# Shaping a minibinder for a bacterial ribonuclease H-like protein

The target is a 14.7 kDa ribonuclease H-like protein from bacteria. The site spans loops and neighboring helices, mixing nonpolar surfaces, exposed backbone and charged side chains.

Target sequence: MNKEHLWQAWCDGCAHPNPGHIGLGALLLEPDGSRHELSQRSPHSGCNNEAEARALLATLQLARTLQASALLIHCDSDVVVRLAQNASSTEAARLAPLFAEIRAQIKCFDQFELRWIPQHRNTEADHLSRSALGLPTRSPAKPRKRK

Starting binder, 67 residues: QTEEERVRALEARFRGMSDREFRDFLAQYGLDEFGRGGTMSAEELQRYLRVYPELRPILLAVRRVLQ

In silico complex, binder last:
Amino acid sequence: MNKEHLWQAWCDGCAHPNPGHIGLGALLLEPDGSRHELSQRSPHSGCNNEAEARALLATLQLARTLQASALLIHCDSDVVVRLAQNASSTEAARLAPLFAEIRAQIKCFDQFELRWIPQHRNTEADHLSRSALGLPTRSPAKPRKRK
Amino acid sequence: QTEEERVRALEARFRGMSDREFRDFLAQYGLDEFGRGGTMSAEELQRYLRVYPELRPILLAVRRVLQ
């Protein structure tokens, strides 16, 4: 990846209720560190997995609008990362057209990487997606006691 | 073919899948939360039917497999 022109992004989506209204969140950094935020209610309703895929698509579209040539996107969904990189089974899937569009958008970049990260490293994108639906900031998880 | 017959055929098909095949199927239909364990409640079924009414036979079959 050419670091002088590398754009970096973090994306996440949420559905509330699940399934229901979809919120899309993303943070996009230019190579010089300039920040772009996306916090947007989707016109689509769907499940959490659909919301995460639509956040990825919206992030790709934003990066193209801003004319990024090299792009690294971070995503905390192993399902979305896997399906965005590879066509899967021959069974027609409800989300297959969405992932086909995602793969088509990826081809428009000169250099592209999609990287999985754990959820705790994706908190800003999560907040942006929830903000789009008017949801409050999540409280820190409390330790569970086993019985 | 009745809905019950279709649901039973889908259920048999799903039970014949490996765990990985079933999880991948669920993810492609937006049902991956059910591939991580647990069951589908009647309330969850109704929420999914409101958003994805076309998936009714699949949802009913998935619910049977998870029970």

Every structure and binding outcome here comes from computation, not from experiment.

At the start, binder helix 2 lies against target N49, V79, R82 and the stretch from S88 to L95. Helix 4 meets target N18, P19 and S45, and the loop after it reaches target G46, C47, E50 and R94. Below, residues belong to the binder unless marked as the target's, and the baseline is the best design so far.

## Trial 1: D32E, Y48H

What follows from a longer acid and a smaller ring? Predicted affinity is essentially unchanged, so the baseline stays. H48 rests on target P19 as tyrosine does, while position 32 loosens against target N49 and D24 loses its salt bridge to target R82.

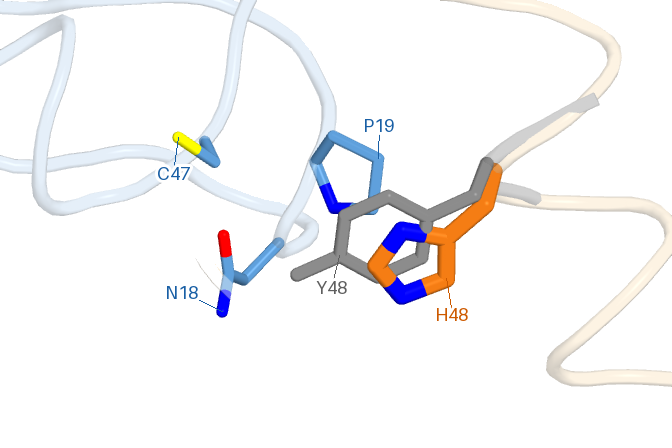
Y48H beside target N18, P19 and C47, with the old side chain gray, the new one orange and target residues blue. In every panel, a dashed line is a polar contact in that particular model; the description keeps to bonds found in a majority of the models.

## Trial 2: Q28Y, Y48I, V51Y

Suppose tyrosine leaves position 48 and appears at 28 and 51? Predicted affinity decreases sharply. Q28 normally hydrogen-bonds to target S88, while Y48 and V51 flank target P19. The variant cannot be placed reliably, so crowding by the new rings is only a guess.

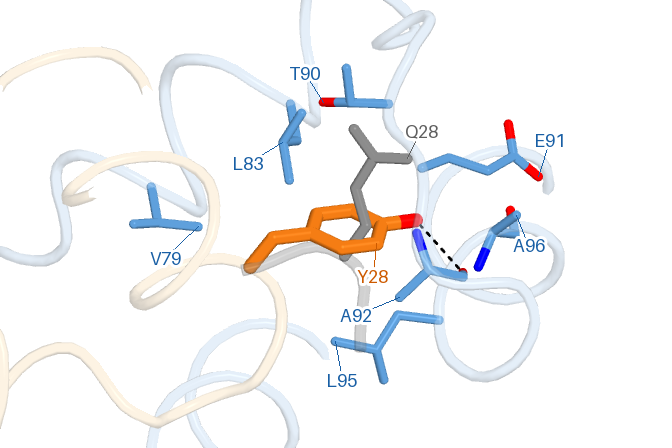
Q28Y near target L83, A92 and L95.

## Trial 3: Q28W, D32Y, Y48D

How do two new aromatics and an aspartate fare? The variant is predicted to bind far worse, with no dependable bound structure. Aspartate seems a poor substitute for a ring against target P19, but extra bulk near target A93 or N49 could also be responsible.

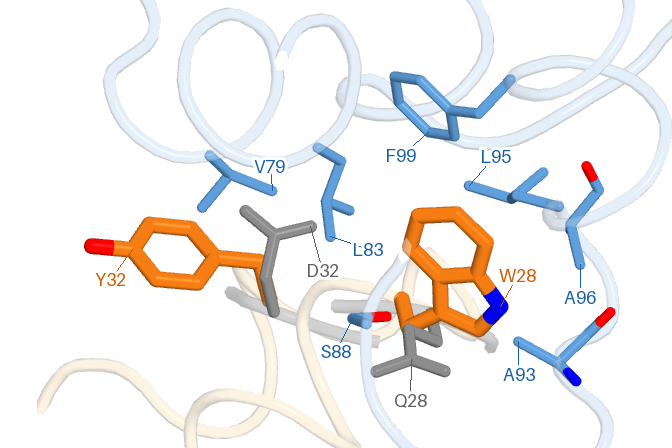
Q28W and D32Y laid onto the earlier pose, near target V79, L83 and L95.

## Trial 4: D24N, Y52G

What if helix 2 loses a charge and a loop loses a side chain? Predicted affinity decreases steeply, and the binder's position becomes uncertain. Asparagine cannot keep the salt bridge to target R82. Glycine gives up Y52's packing against target G46 and R94 and its hydrogen bonds to target E50 and the C47 backbone.

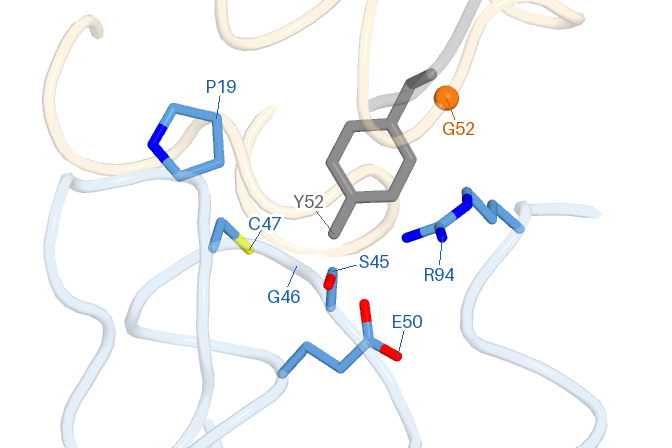
Y52G beside target G46, C47, E50 and R94.

## Trial 5: Q28S, R36H, Y52E

And glutamate at 52, alongside serine and histidine? This design is predicted to bind much worse and has no clear placement. R36 has no lasting contact to lose, but serine shortens position 28's reach, and glutamate may be repelled by target E50.

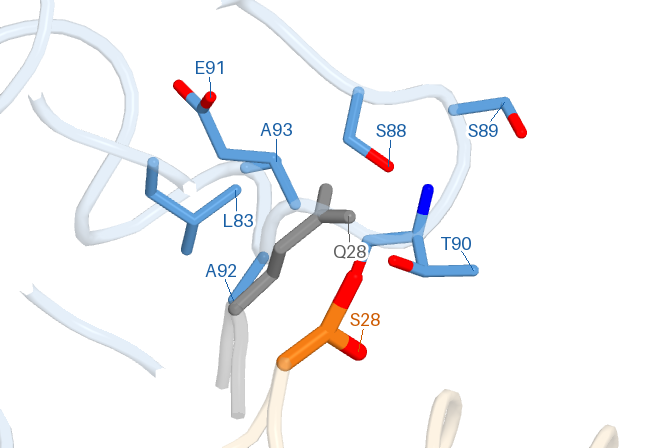
Q28S near target S88, T90 and A93.

## Trial 6: V51F, Y52K, E54D

What about a positive charge at 52, with two nearby mutations? Predicted affinity decreases greatly, leaving no trustworthy structure. Lysine could complement target E50, but lacks the ring and would approach positive target R94. F51 might also crowd target P19.

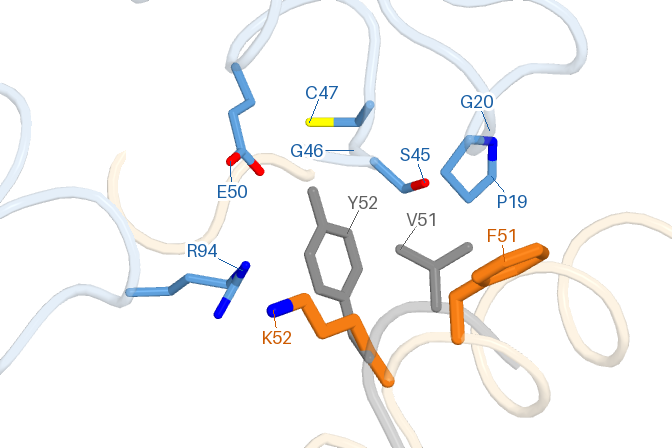
Y52K and V51F laid onto the earlier pose, near target P19, E50 and R94.

## Trial 7: F25Y, Y48W

What happens when aromatics in helices 2 and 4 grow? Predicted affinity increases, and both mutations enter the baseline. W48 covers target C47 as well as P19, whereas position 25 has no steady contact before or after. The broader ring is a plausible cause, though it is not tested alone. The gain comes despite losing D24's salt bridge to target R82.

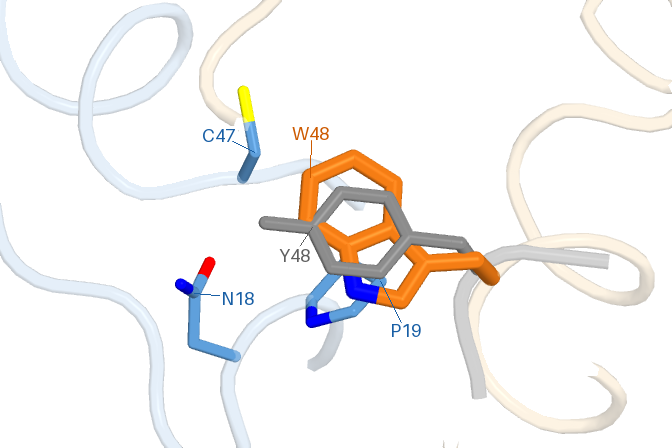
Y48W beside target N18, P19 and C47.

## Trial 8: Y29R, Y52F

Can arginine and phenylalanine stand in for two tyrosines? The pair is predicted to bind far worse, without a reliable pose. F52 lacks the hydroxyl suited to bonding with target C47 and E50, although replacing Y29's ring on target A92 may matter too.

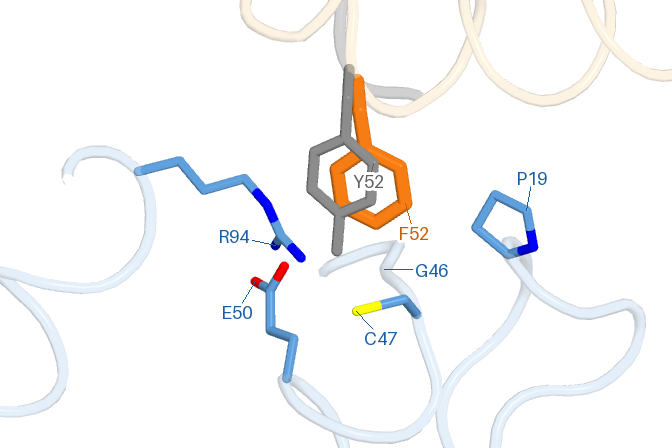
Y52F laid onto the earlier pose, near target C47, E50 and R94.

## Trial 9: Y29F, W48A

What does trimming a hydroxyl and an indole do? A large decrease in predicted affinity follows, and the docking is unresolved. Alanine probably leaves target P19 and C47 uncovered, while F29 retains a ring that could meet target A92.

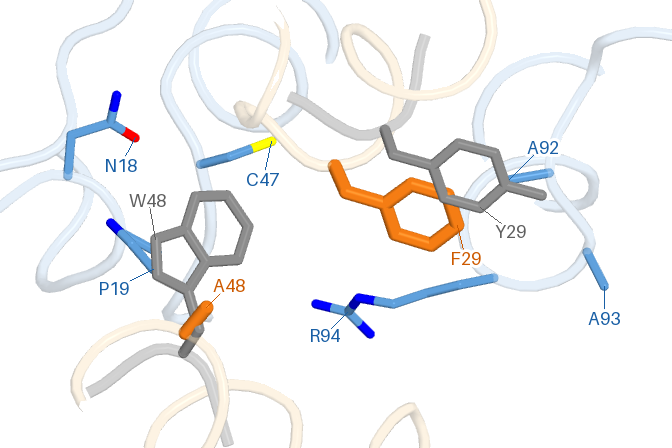
Y29F and W48A with target P19, C47 and A92.

## Trial 10: A27S, E33S

How does serine serve in helices 2 and 3? The design is predicted to bind worse. Position 27 keeps its backbone hydrogen bond to target N49, but position 33 loses its bond to target N18, perhaps because serine is too short.

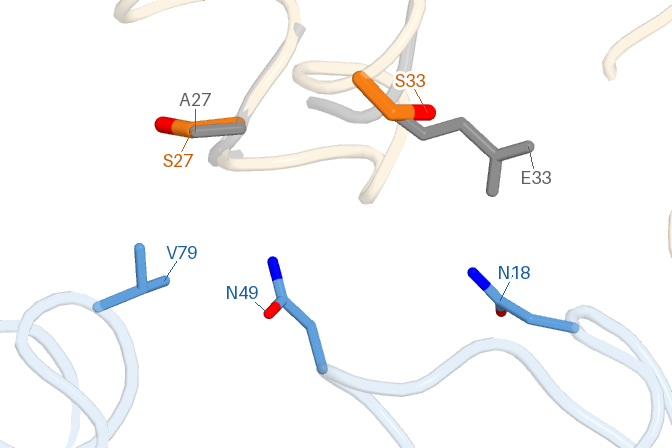
A27S and E33S with target N18, N49 and V79.

## Trial 11: Q28H, R47Y

Suppose rings replace two flexible side chains? Predicted affinity decreases, and the binder sits differently. Position 28 leaves target T90 to hydrogen-bond with target E52 and Q119. Y47 keeps none of arginine's hold on target P17, N18 and P19, and the new bonds apparently do not compensate.

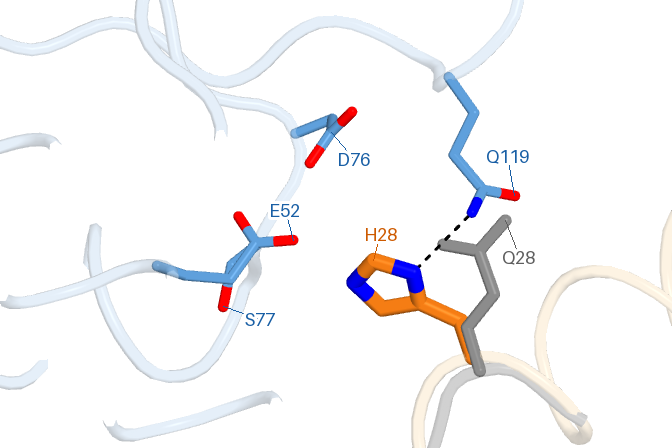
Q28H near target E52 and Q119, with the old binder laid onto the new pose.

## Trial 12: E33F, Y52E

What if an acid becomes aromatic and an aromatic becomes acidic? The variant is predicted to bind much worse, with no convincing placement. Phenylalanine cannot reproduce E33's hydrogen bond to target N18, and glutamate again removes the ring lying against target G46 and R94.

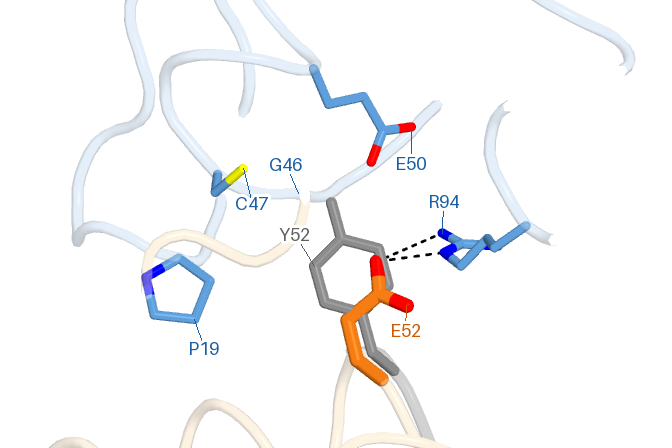
Y52E beside target G46, E50 and R94.

## Trial 13: D32E, E33H, R47K

Do two charge-preserving swaps and a histidine make a difference? Predicted affinity decreases sharply, and the arrangement is uncertain. D32 has no steady contact in this baseline, so suspicion falls on replacing E33 and R47, which both hydrogen-bond to target N18. Lysine keeps arginine's charge but not its flat guanidinium group.

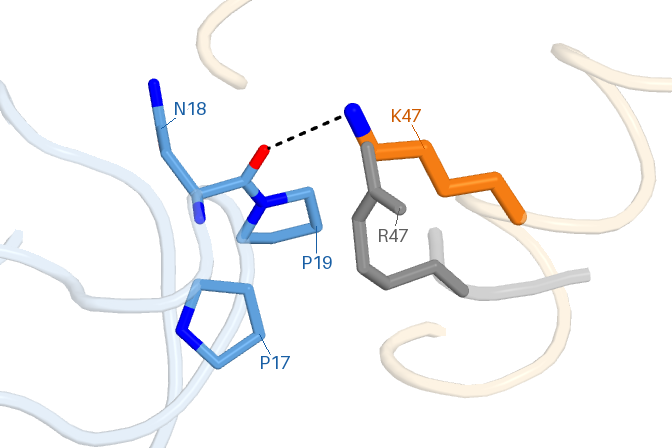
R47K beside target P17, N18 and P19.

## Trial 14: Y29F, L55E

How does F29 fare with an acid in helix 5? Predicted affinity holds about level, and neither mutation is kept. The ring shifts from target A92 to A93, its backbone bonds to target R94, and E55 adds a salt bridge to that arginine. This points toward W48A as the liability in trial 9, unless E55 masks a cost here.

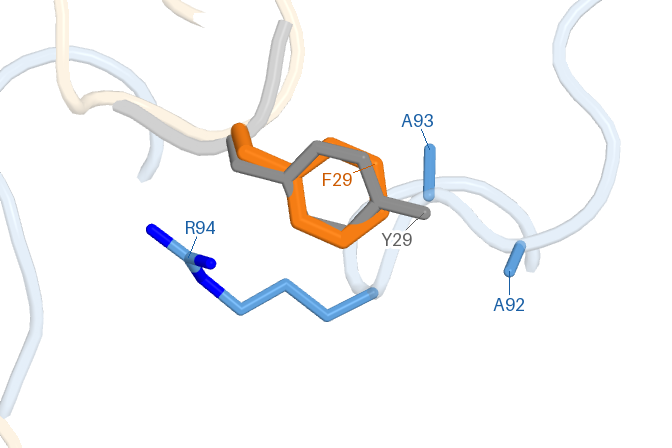
Y29F beside target A92, A93 and R94.

## Trial 15: A27Q, R47T

What comes of lengthening 27 and shortening 47? The result is predicted to bind far worse. Q27 gains contact with target V79, but T47 only grazes target P19, and both it and E33 lose their bonds to target N18. Releasing that loop probably outweighs the gain.

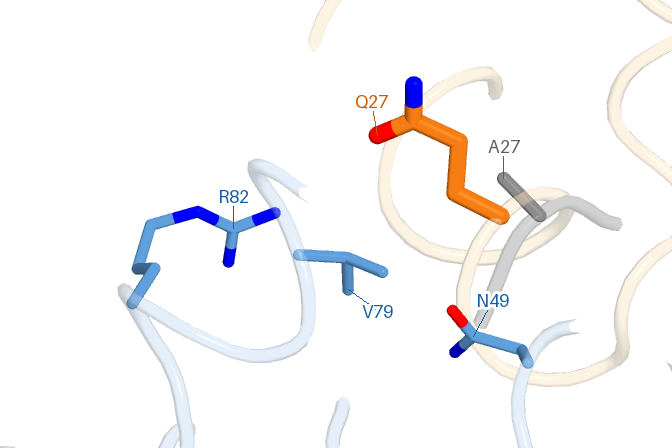
A27Q near target N49, V79 and R82.

## Trial 16: A27S, Y29W

How does helix 2 respond to serine and tryptophan? Predicted affinity decreases. The backbone bond from 27 switches from target N49 to A92, and W29 merely brushes target A92 through R94, suggesting that the larger ring fits less snugly than tyrosine.

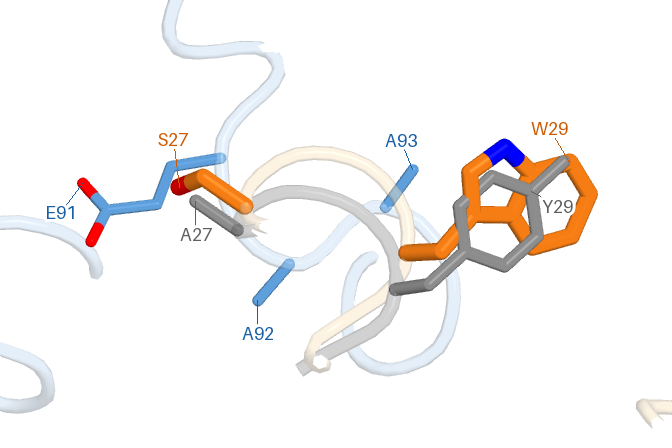
Y29W and A27S near target E91, A92 and A93, with the old binder laid onto the new pose.

## Trial 17: G30Y, V51H, Y52L

What about rings at 30 and 51, with leucine at 52? Predicted affinity decreases greatly as the binder shifts. Y30 meets target N18 and H51 stays on target P19, but L52 retains only packing against target R94. Tyrosine's missing hydrogen bonds may contribute, as may contacts lost by E33 and R47.

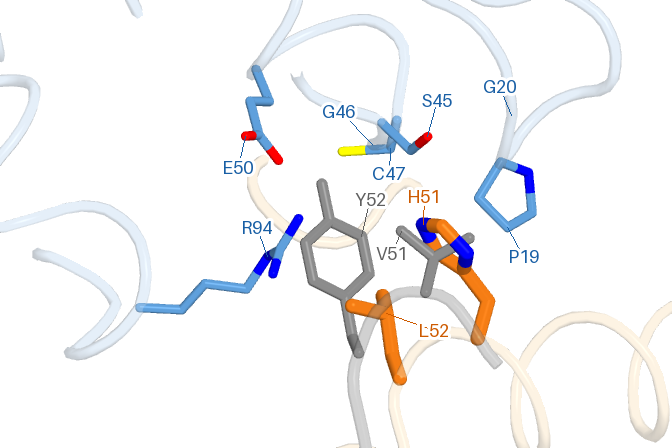
Y52L and V51H near target P19, C47, E50 and R94.

## Trial 18: F34V, A42P, L60E

What do valine, proline and glutamate bring to helices 3, 4 and 5? The design is predicted to bind far better and becomes the baseline. None of these positions steadily touches the target before or after, and Q28 loses packing against target T90, so contacts do not explain the gain. A change in how the binder's helices settle is one possibility.

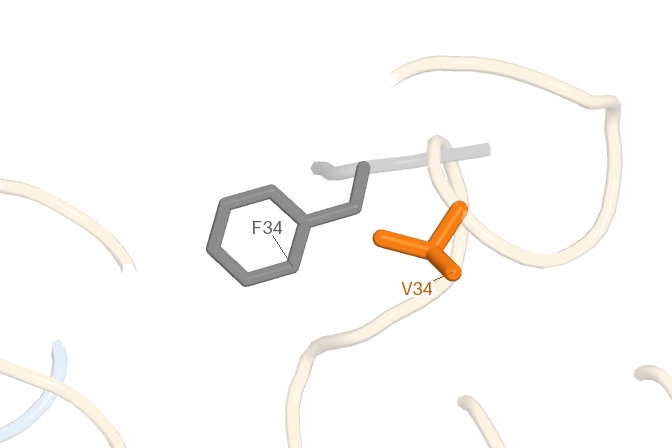
F34V, with no target residue close enough to be drawn.

## What this target wants

The best design comes from trial 18. It carries F25Y, F34V, A42P, Y48W and L60E and is predicted to bind far better than the start.

Final sequence: QTEEERVRALEARFRGMSDREFRDYLAQYGLDEVGRGGTMSPEELQRWLRVYPELRPILEAVRRVLQ

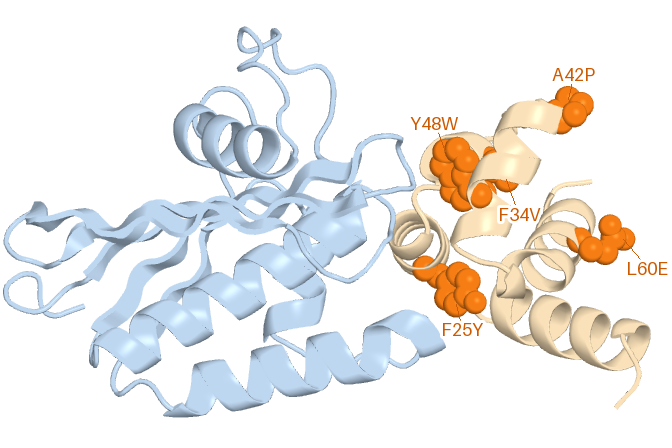
The final complex, with the target pale blue, the binder pale orange and side chains that differ from the start as orange spheres.

The predictions favor tyrosine at 52, its ring against target G46 and R94 and its hydroxyl available to target E50 and the C47 backbone. Around target P19, they favor a broad aromatic at 48, compact valine at 51, and arginine at 47 bonding to the target N18 backbone.

Along helix 2, the favored design sets small A27 by target N49 and V79, Y25 and Y29 against target A92, and Q28's amide on the backbone of target T90 and A92. Acids at 24 and 54 pair with target R82 and R94, although the former bridge appears dispensable. Away from the interface, V34, P42 and E60 are favored as a set.

The predictions argue against replacing Y52, R47, Q28 or E33, and against a nonaromatic residue at 48. Because every trial combines mutations, each of these preferences remains an inference from recurring patterns.